User: The target is a VOC domain-containing protein: MAGGRDPRTRLDALARRRQRMTVRGIDHVGVTVPDLDAATEFFARAFGAEVLYDTLPRAHGPKGGWATERRLGVPQGTAEVAVRMLRLPNGPGIELFEFSGPRQGGAALPCDLGWQHVALYVDDLDEALRMVMEAGGVWLSEPVPLPGPEAGERNRFAYCRTPWGGTVELLTYPDAQPYEKETDQRRWRP
The starting minibinder is: MARKRLTPATLRRYRRLARSFRDAVAGMSPAQKRRMMRYLIRIMVPPGNRAHPRALRRAIEAEL

Predicted starting complex, target first:
């Protein structure tokens, strides 16, 4: 009898091959902010965010030094002042970082290379824009139709900015989107 | 008759909104600016209090 043909071993091998698809989705988005407590208040008032936990409470003092600098790829002398995980009503977390150090640039514009924006799905776009602006965010434009493969009579979006200049997209698409006729794949939805 | 009063905090908020609006509509036609002002006032002001729409409108017009 040939050894090594255990049915459980074969099933484990098949499961491992399927597990080779290593990315399962966005776990969270990191955001550097000038004041972690003020940013927490903004996300709470604008989007209903809640504090899940503090990774680095401000009271513990800054976390810096060579190991931190290498791990994060930040300039020498940079320290984490506070780090906090927020949760939205649904979807990935938002991780807030406040840094101190000799070098820190202002908020990137959407045309700068890097992560450009985060998009938040909302049911009522007018209400969501109102909440952002009441919380201290920056209005950029009225809602406009989603384009091309995302288009629909009630499918709309608007960009806005956080008080520190981060770009946020608010969108809603209650109508079927044209791309759905071209593929069986679907966007992740909250 | 109960009247809802504008607080100094509300007026400061309307001034900030007005500056953000001014920047957002820079370069638009007067007709487009009026349409966007009506939109902003409609979404930002509580229903049923006419003093608030007037105060926000005045703040916007002062920035334009």
């Amino acid at each position: 009898m040939a050894g090594g043909r255990d049915p459980r071993t074969r099933l484990d091998a098949l499961a491992r091959r399927r597990q080779r698809m290593t990315v399962r989705g966005i776990d969270h988005v990191g955001v550097t902010v000038p004041d972690l407590d003020a940013a927490t208040e903004f996300f709470a008032r604008a989007f209903g965010a809640e504090v899940l936990y503090d990774t680095l409470p401000r009271a513990h003092g800054p976390k810096g030094g060579w190991a931190t600098e290498r791990r994060l790829g930040v300039p020498q002398g940079t320290a984490e002042v506070a780090v906090r995980m927020l949760r939205l009503p649904n979807g990935p977390g938002i991780e807030l970082f406040e840094f101190s150090g000799p070098r820190q640039g202002g908020a990137a514009l959407p045309c700068d290379l890097g992560w450009q924006h985060v998009a938040l799905y909302v049911d009522d776009l007018d209400e969501a824009l109102r909440m952002v602006m009441e919380a201290g965010g920056v209005w950029l434009s009225e809602p406009v139709p989603l384009p091309g493969p995302e288009a629909g009579e009630r499918n709309r979006f608007a960009y806005c900015r956080t008080p520190w200049g981060g770009t946020v997209e608010l969108l809603t698409y209650p109508d079927a989107q044209p791309y759905e006729k071209e593929t069986d794949q679907r966007r992740w939805r909250p | 008759m109960a009247r809802k009063r504008l607080t100094p905090a509300t007026l400061r908020r309307y001034r900030r909104l007005a500056r953000s609006f001014r920047d957002a509509v820079a370069g638009m036609s007067p007709a487009q600016k009026r349409r966007m002002m009506r939109y902003l006032i409609r979404i930002m002001v509580p229903p049923g209090n006419r003093a608030h729409p007037r105060a926000l409108r005045r703040a916007i017009e002062a920035e334009l």

Advisor: All structures and binding outcomes discussed here are computed predictions, not measurements.

User: After Y39L, does the binder bind the target more or less avidly?

Advisor: Less avidly, the prediction suggests. On the binder's second helix, Y39 hydrogen-bonds to target D126 and rests against D126, E142 and P143. With leucine, no reliable bound arrangement emerges, plausibly because it lacks both the hydroxyl and the ring's reach. The starting design remains the incumbent.

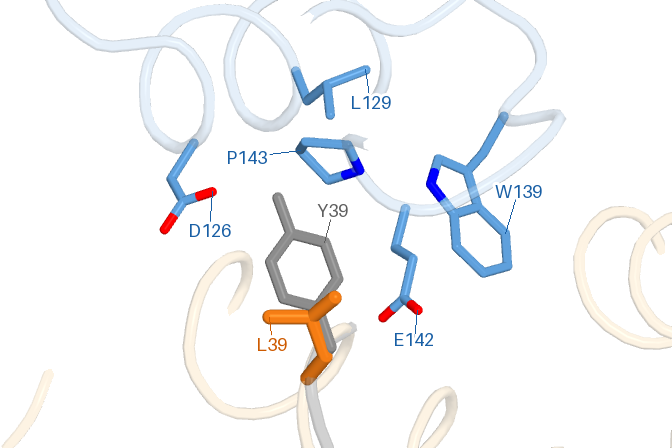
Y39L overlaid on the earlier pose, with the old side chain gray, the new one orange, and target D126, L129, W139, E142 and P143 blue. In every panel, a dashed line is a polar contact in that particular model; the description keeps to bonds found in a majority of the models.

User: Is the R16K variant predicted to bind less well than the incumbent?

Advisor: No, comparable binding is predicted. Neither side chain at this first-helix position touches the target steadily, which may explain the tolerance. Binder M44 loses contact with target E134, and the swap is not kept.

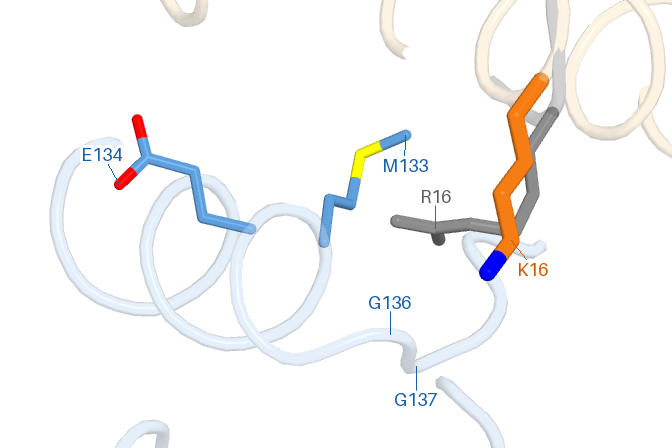
R16K beside target M133, E134, G136 and G137.

User: Does I43K bring about stronger predicted binding?

Advisor: No, predicted binding weakens. I43, on the binder's second helix, lies against target D126. Lysine might seem a natural partner for that acid, but the variant cannot be placed with confidence. The position may need a compact hydrophobic group, and isoleucine stays.

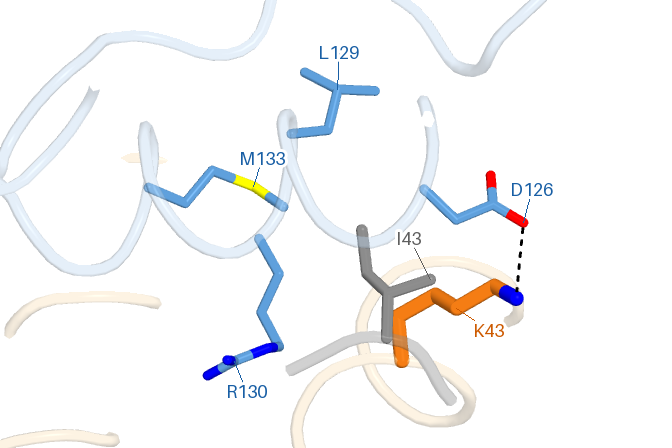
I43K with target D126, L129, R130 and M133.

User: Give me a call on M36L: keep, cut, or indifferent?

Advisor: Indifferent; computed binding is flat, so M36 stays. From the second helix, it touches target W139, S141 and E142. Leucine, similarly hydrophobic, still meets W139 and E142. Losing S141, along with binder M44's contact with target E134, appears to cost little.

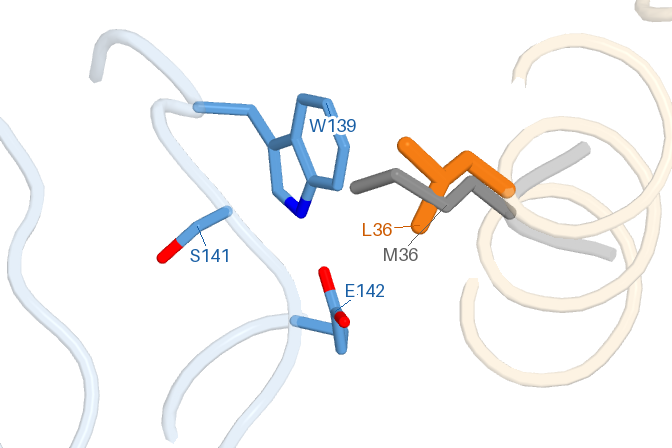
M36L near target W139, S141 and E142.

User: Does M44P leave the binder's affinity intact?

Advisor: No, predicted affinity drops, and the swap is discarded. M44 ends the binder's second helix and nestles against target R130, M133 and E134. The proline variant has no dependable pose, probably because proline removes that long side chain and can distort the helix.

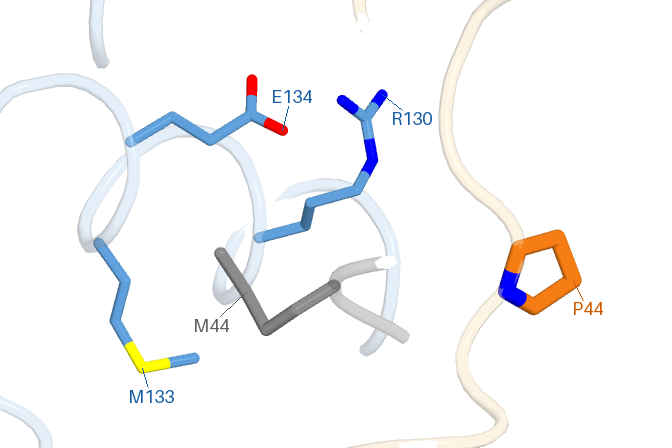
M44P superimposed on the earlier pose, with target R130, M133 and E134.

User: Does the Y39V variant represent an improvement in binding?

Advisor: No, a predicted regression, again without a credible complex. Valine, like leucine, cannot supply the hydrogen bond to target D126, and it offers still less surface to E142 and P143. Hydrophobicity alone seems insufficient here, so Y39 stays.

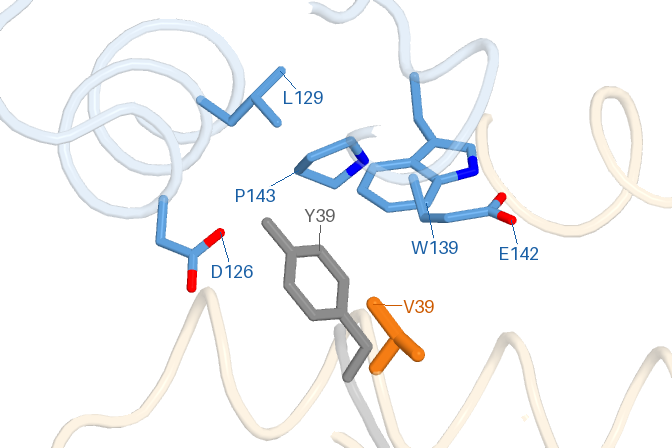
Y39V among target D126, L129, W139, E142 and P143.

User: After R13K, does the binder hold on more or less avidly?

Advisor: More avidly, by the prediction. R13, on the binder's first helix, leans on target E134. Lysine keeps that contact and adds a salt bridge, while binder R16 gains a hydrogen bond to the backbone of target M133. Since the charge is unchanged, the shorter side chain may simply fit better. This variant becomes the incumbent.

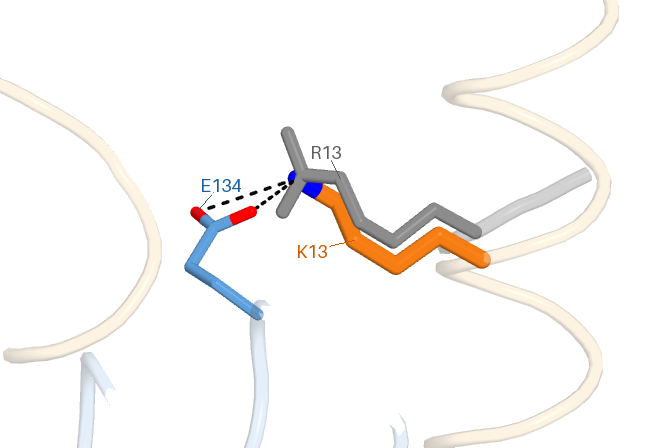
R13K next to target E134.

User: Would the L40I variant be predicted to bind less well than this incumbent?

Advisor: No, similar binding is expected. Either isomer at this second-helix position meets target W139, so the branching seems to matter little. Binder I43 loses touch with target L129, and the incumbent stands.

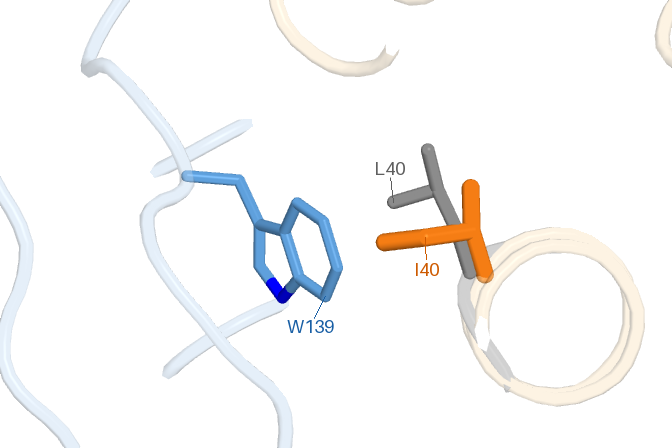
L40I alongside target W139.

User: Do A24I, M36K, Y39P and M44L together bring about stronger predicted binding?

Advisor: No, modelled binding weakens sharply, and no convincing pose remains. In the incumbent, A24 touches target W139 and L140, M36 meets W139 and E142, Y39 bonds to D126, and M44 covers R130, M133 and E134. Proline within the second helix is a reasonable suspect, but this round cannot separate the swaps. None is kept.

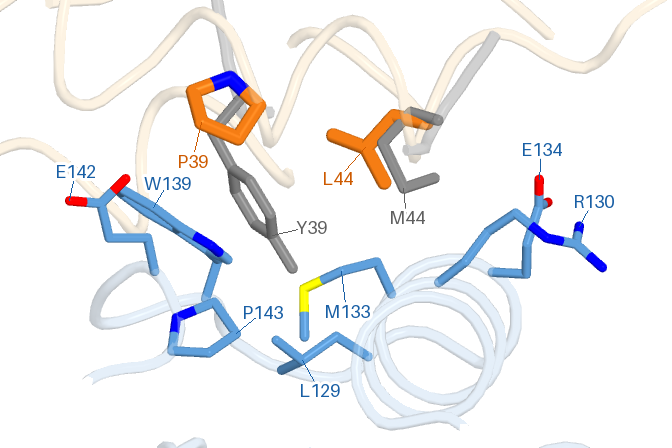
Y39P and M44L laid over the earlier pose, with target residues including R130, M133, W139 and E142.

User: What is the call on R16L, S20D, V25G and I43T together: keep, cut, or indifferent?

Advisor: Cut; predicted binding is far worse, and the binder's placement becomes uncertain. Leucine cannot reproduce R16's hydrogen bond to target M133, and threonine offers less hydrophobic surface than I43 to target D126 and L129. Binder S20 and V25 only graze the target around W139, though aspartate and glycine could destabilize the first helix. Any of these might contribute.

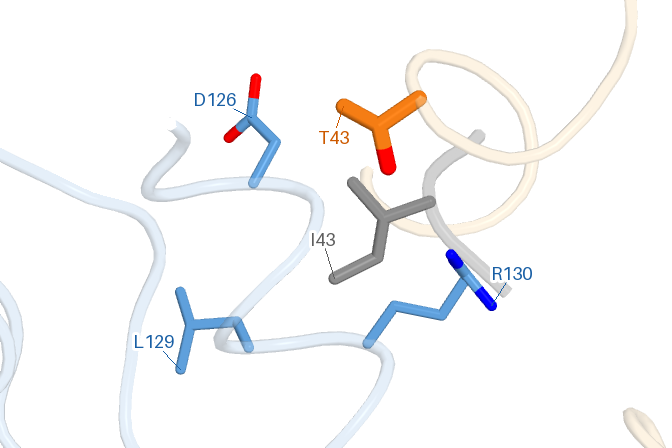
I43T with target D126, L129 and R130.

User: Does L17Y leave affinity unchanged?

Advisor: No, predicted affinity actually increases, making this the incumbent. Both residues sit against target M133 from the first helix, and an aromatic ring may suit methionine's polarizable sulfur better. The contacts don't really explain the gain, however: binder K13 loses its salt bridge to target E134, while binder I43 and M44 part from target L129 and E134, respectively.

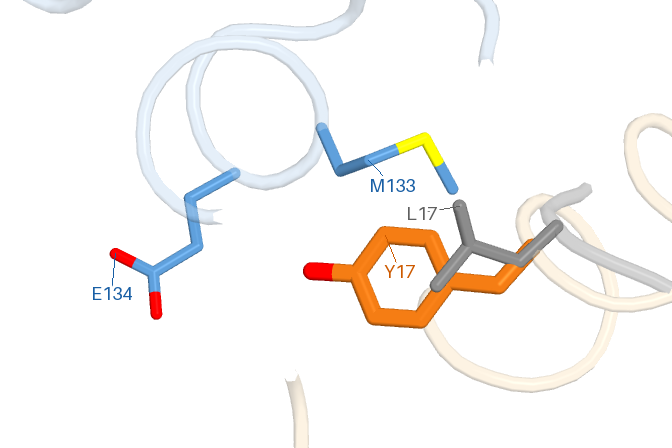
L17Y beside target M133 and E134.

User: Is Y17P an improvement in binding?

Advisor: No, a large regression is predicted, with no trustworthy pose. Proline removes the ring lying on target M133 and lacks the backbone NH that a helix uses, so packing and helix shape probably both suffer. Y17 stays.

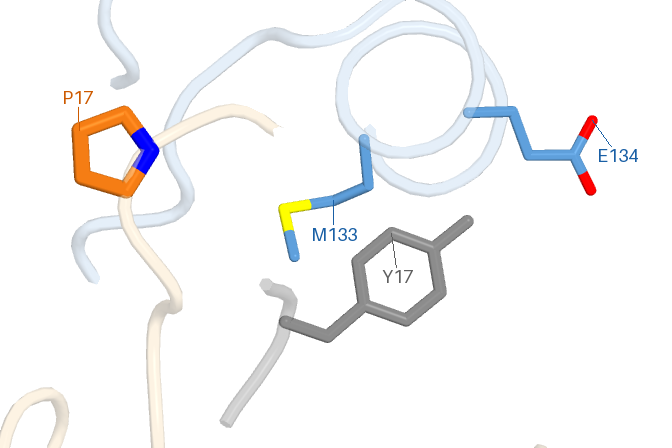
Y17P mapped onto the earlier pose, near target M133 and E134.

User: After S20N, is binding more or less avid?

Advisor: More avid, according to the prediction. S20, on the binder's first helix, hydrogen-bonds to the backbone of target W139. Asparagine preserves that bond and also presses against M133, V138 and W139, while binder L40 gains contact with M133. The larger polar group seems to fill space that serine leaves open, and it joins the incumbent.

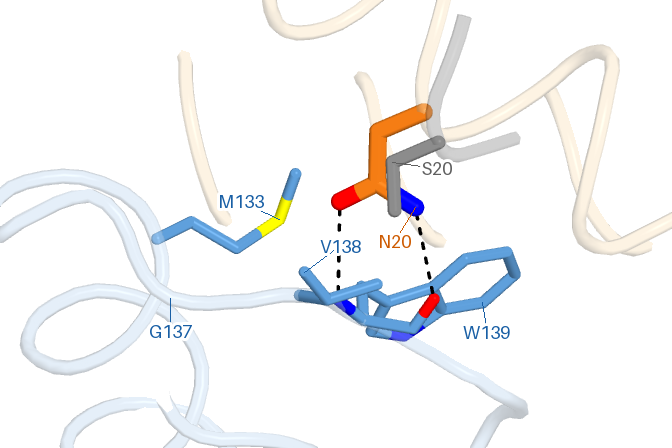
S20N with target M133, G137, V138 and W139.

User: Is weaker binding predicted for Y17F, A24T, L40I and V45S combined?

Advisor: No, better binding is predicted, and all four carry forward. F17 reaches target E134 as well as M133. T24 keeps alanine's contacts with target W139 and L140 and adds a hydrogen bond to the W139 backbone. I40 touches W139 in addition to M133, while loop position 45 has no lasting contact before or after.

Elsewhere, binder K13 and M44 re-engage target E134, restoring the salt bridge from K13, and binder N20 leaves M133. The new backbone bond is an appealing explanation, but no single swap can be credited.

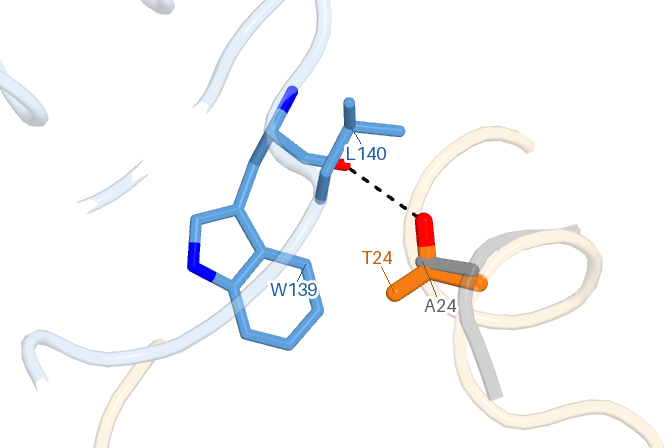
A24T next to target W139 and L140.

User: Does R16W bring about stronger predicted binding than the incumbent's?

Advisor: No, computed binding weakens greatly, so R16 stays. Arginine donates a hydrogen bond to the backbone of target M133, whereas tryptophan merely rests on G136. A rigid, bulky ring seems a poor substitute for a long, flexible donor. The neutral R16K result comes from a design that lacks this bond.

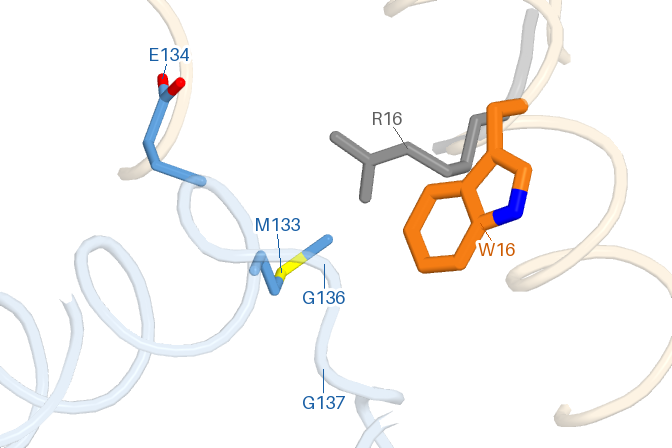
R16W near target M133, E134, G136 and G137.

User: Give me a call on K13F, Y14F, Y39S and I43A: keep, cut, or indifferent?

Advisor: Cut; modelled binding worsens severely, with no well-defined complex. The swaps remove K13's charge beside target E134, Y39's ring spanning D126, L129, W139, E142 and P143, and I43's bulk against D126. Binder Y14 has no stable contact to lose. Earlier rounds cast suspicion on positions 39 and 43, though this one cannot apportion blame.

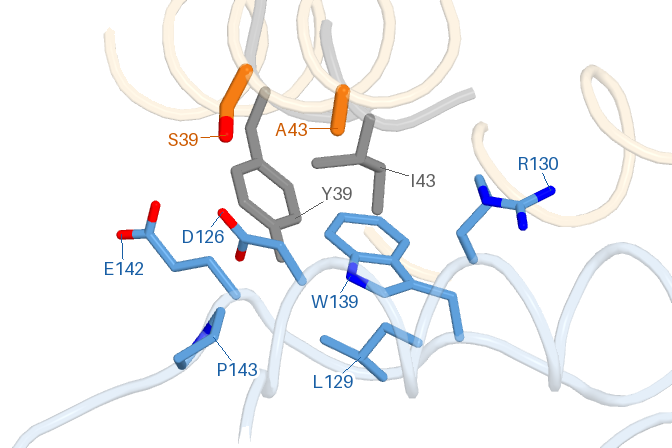
Y39S and I43A overlaid on the earlier pose, with target D126, L129, R130, W139, E142 and P143.

User: Do K13R, F17L, N20T and T24A leave affinity intact?

Advisor: No, predicted affinity drops steeply, and the incumbent stands. R13 still forms a salt bridge with target E134, but positions 13 and 17 no longer pack against it. T20 only brushes target V138 and W139, A24 misses L140, and neither bonds to the W139 backbone. Binder R16 also loses its bond to M133. Together, the swaps appear to loosen the first helix's grip.

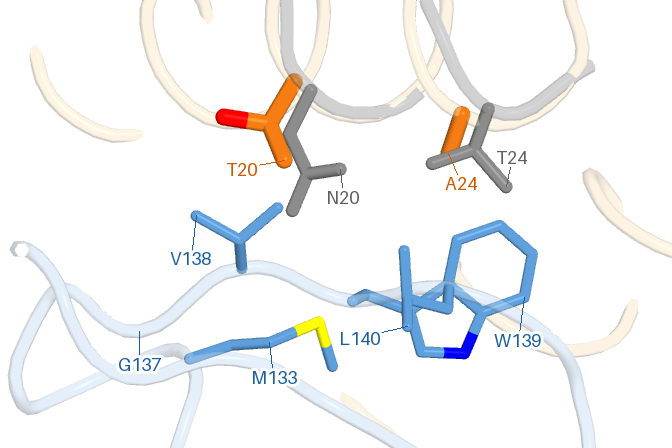
N20T and T24A with target M133, G137, V138, W139 and L140.

User: Does F17L alone represent an improvement?

Advisor: No, a predicted regression, so F17 stays. Leucine retains target M133 but loses E134, and a new contact between binder I43 and M133 does not make up the difference. Together with L17Y, this suggests a preference for an aromatic ring here.

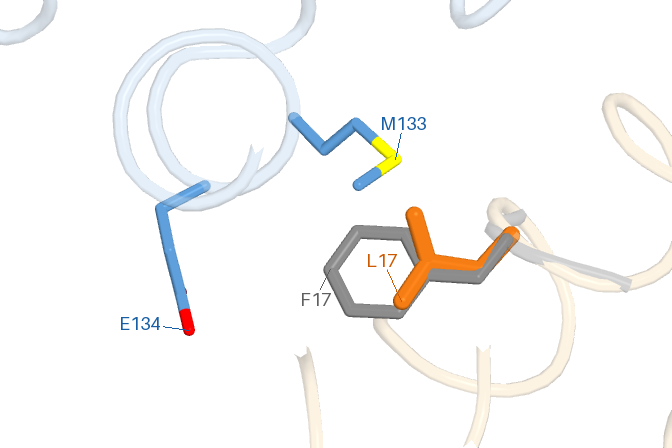
F17L beside target M133 and E134.

User: Which design comes out best overall?

Advisor: The incumbent carrying R13K, L17F, S20N, A24T, L40I and V45S, which has a confidently modelled interface and is predicted to bind far better than the start: MARKRLTPATLRKYRRFARNFRDTVAGMSPAQKRRMMRYIIRIMSPPGNRAHPRALRRAIEAEL

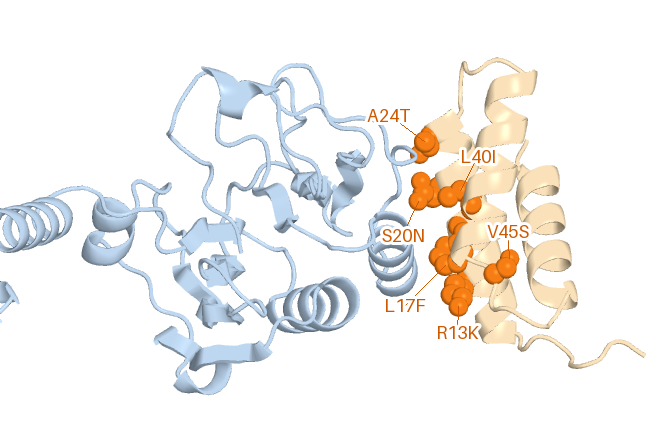
The final complex, with the target pale blue, the binder pale orange, and side chains that differ from the start as orange spheres.

User: What does this target want from a binder?

Advisor: The predictions favor hydrophobic cover over target M133 and W139, bordered by hydrogen bonds to exposed backbone and positive charges facing the acids.

On the binder's first helix, that means an aromatic ring at 17 against M133, lysine at 13 for E134, and arginine at 16 for the M133 backbone. Asparagine at 20 and threonine at 24 bond to the W139 backbone, though threonine's benefit is never isolated. F21 and V25 add packing on W139.

On the second helix, they favor tyrosine at 39, reaching from target D126 to P143, with isoleucine at 43 and methionine at 44. Positions 36 and 40 tolerate conservative hydrophobic swaps. Binder R35 and R42 form salt bridges with target E142 and D126, although no round tests them.

The predictions argue against proline in either helix, smaller aliphatic residues at 17 or 39, lysine at 43, and tryptophan at 16.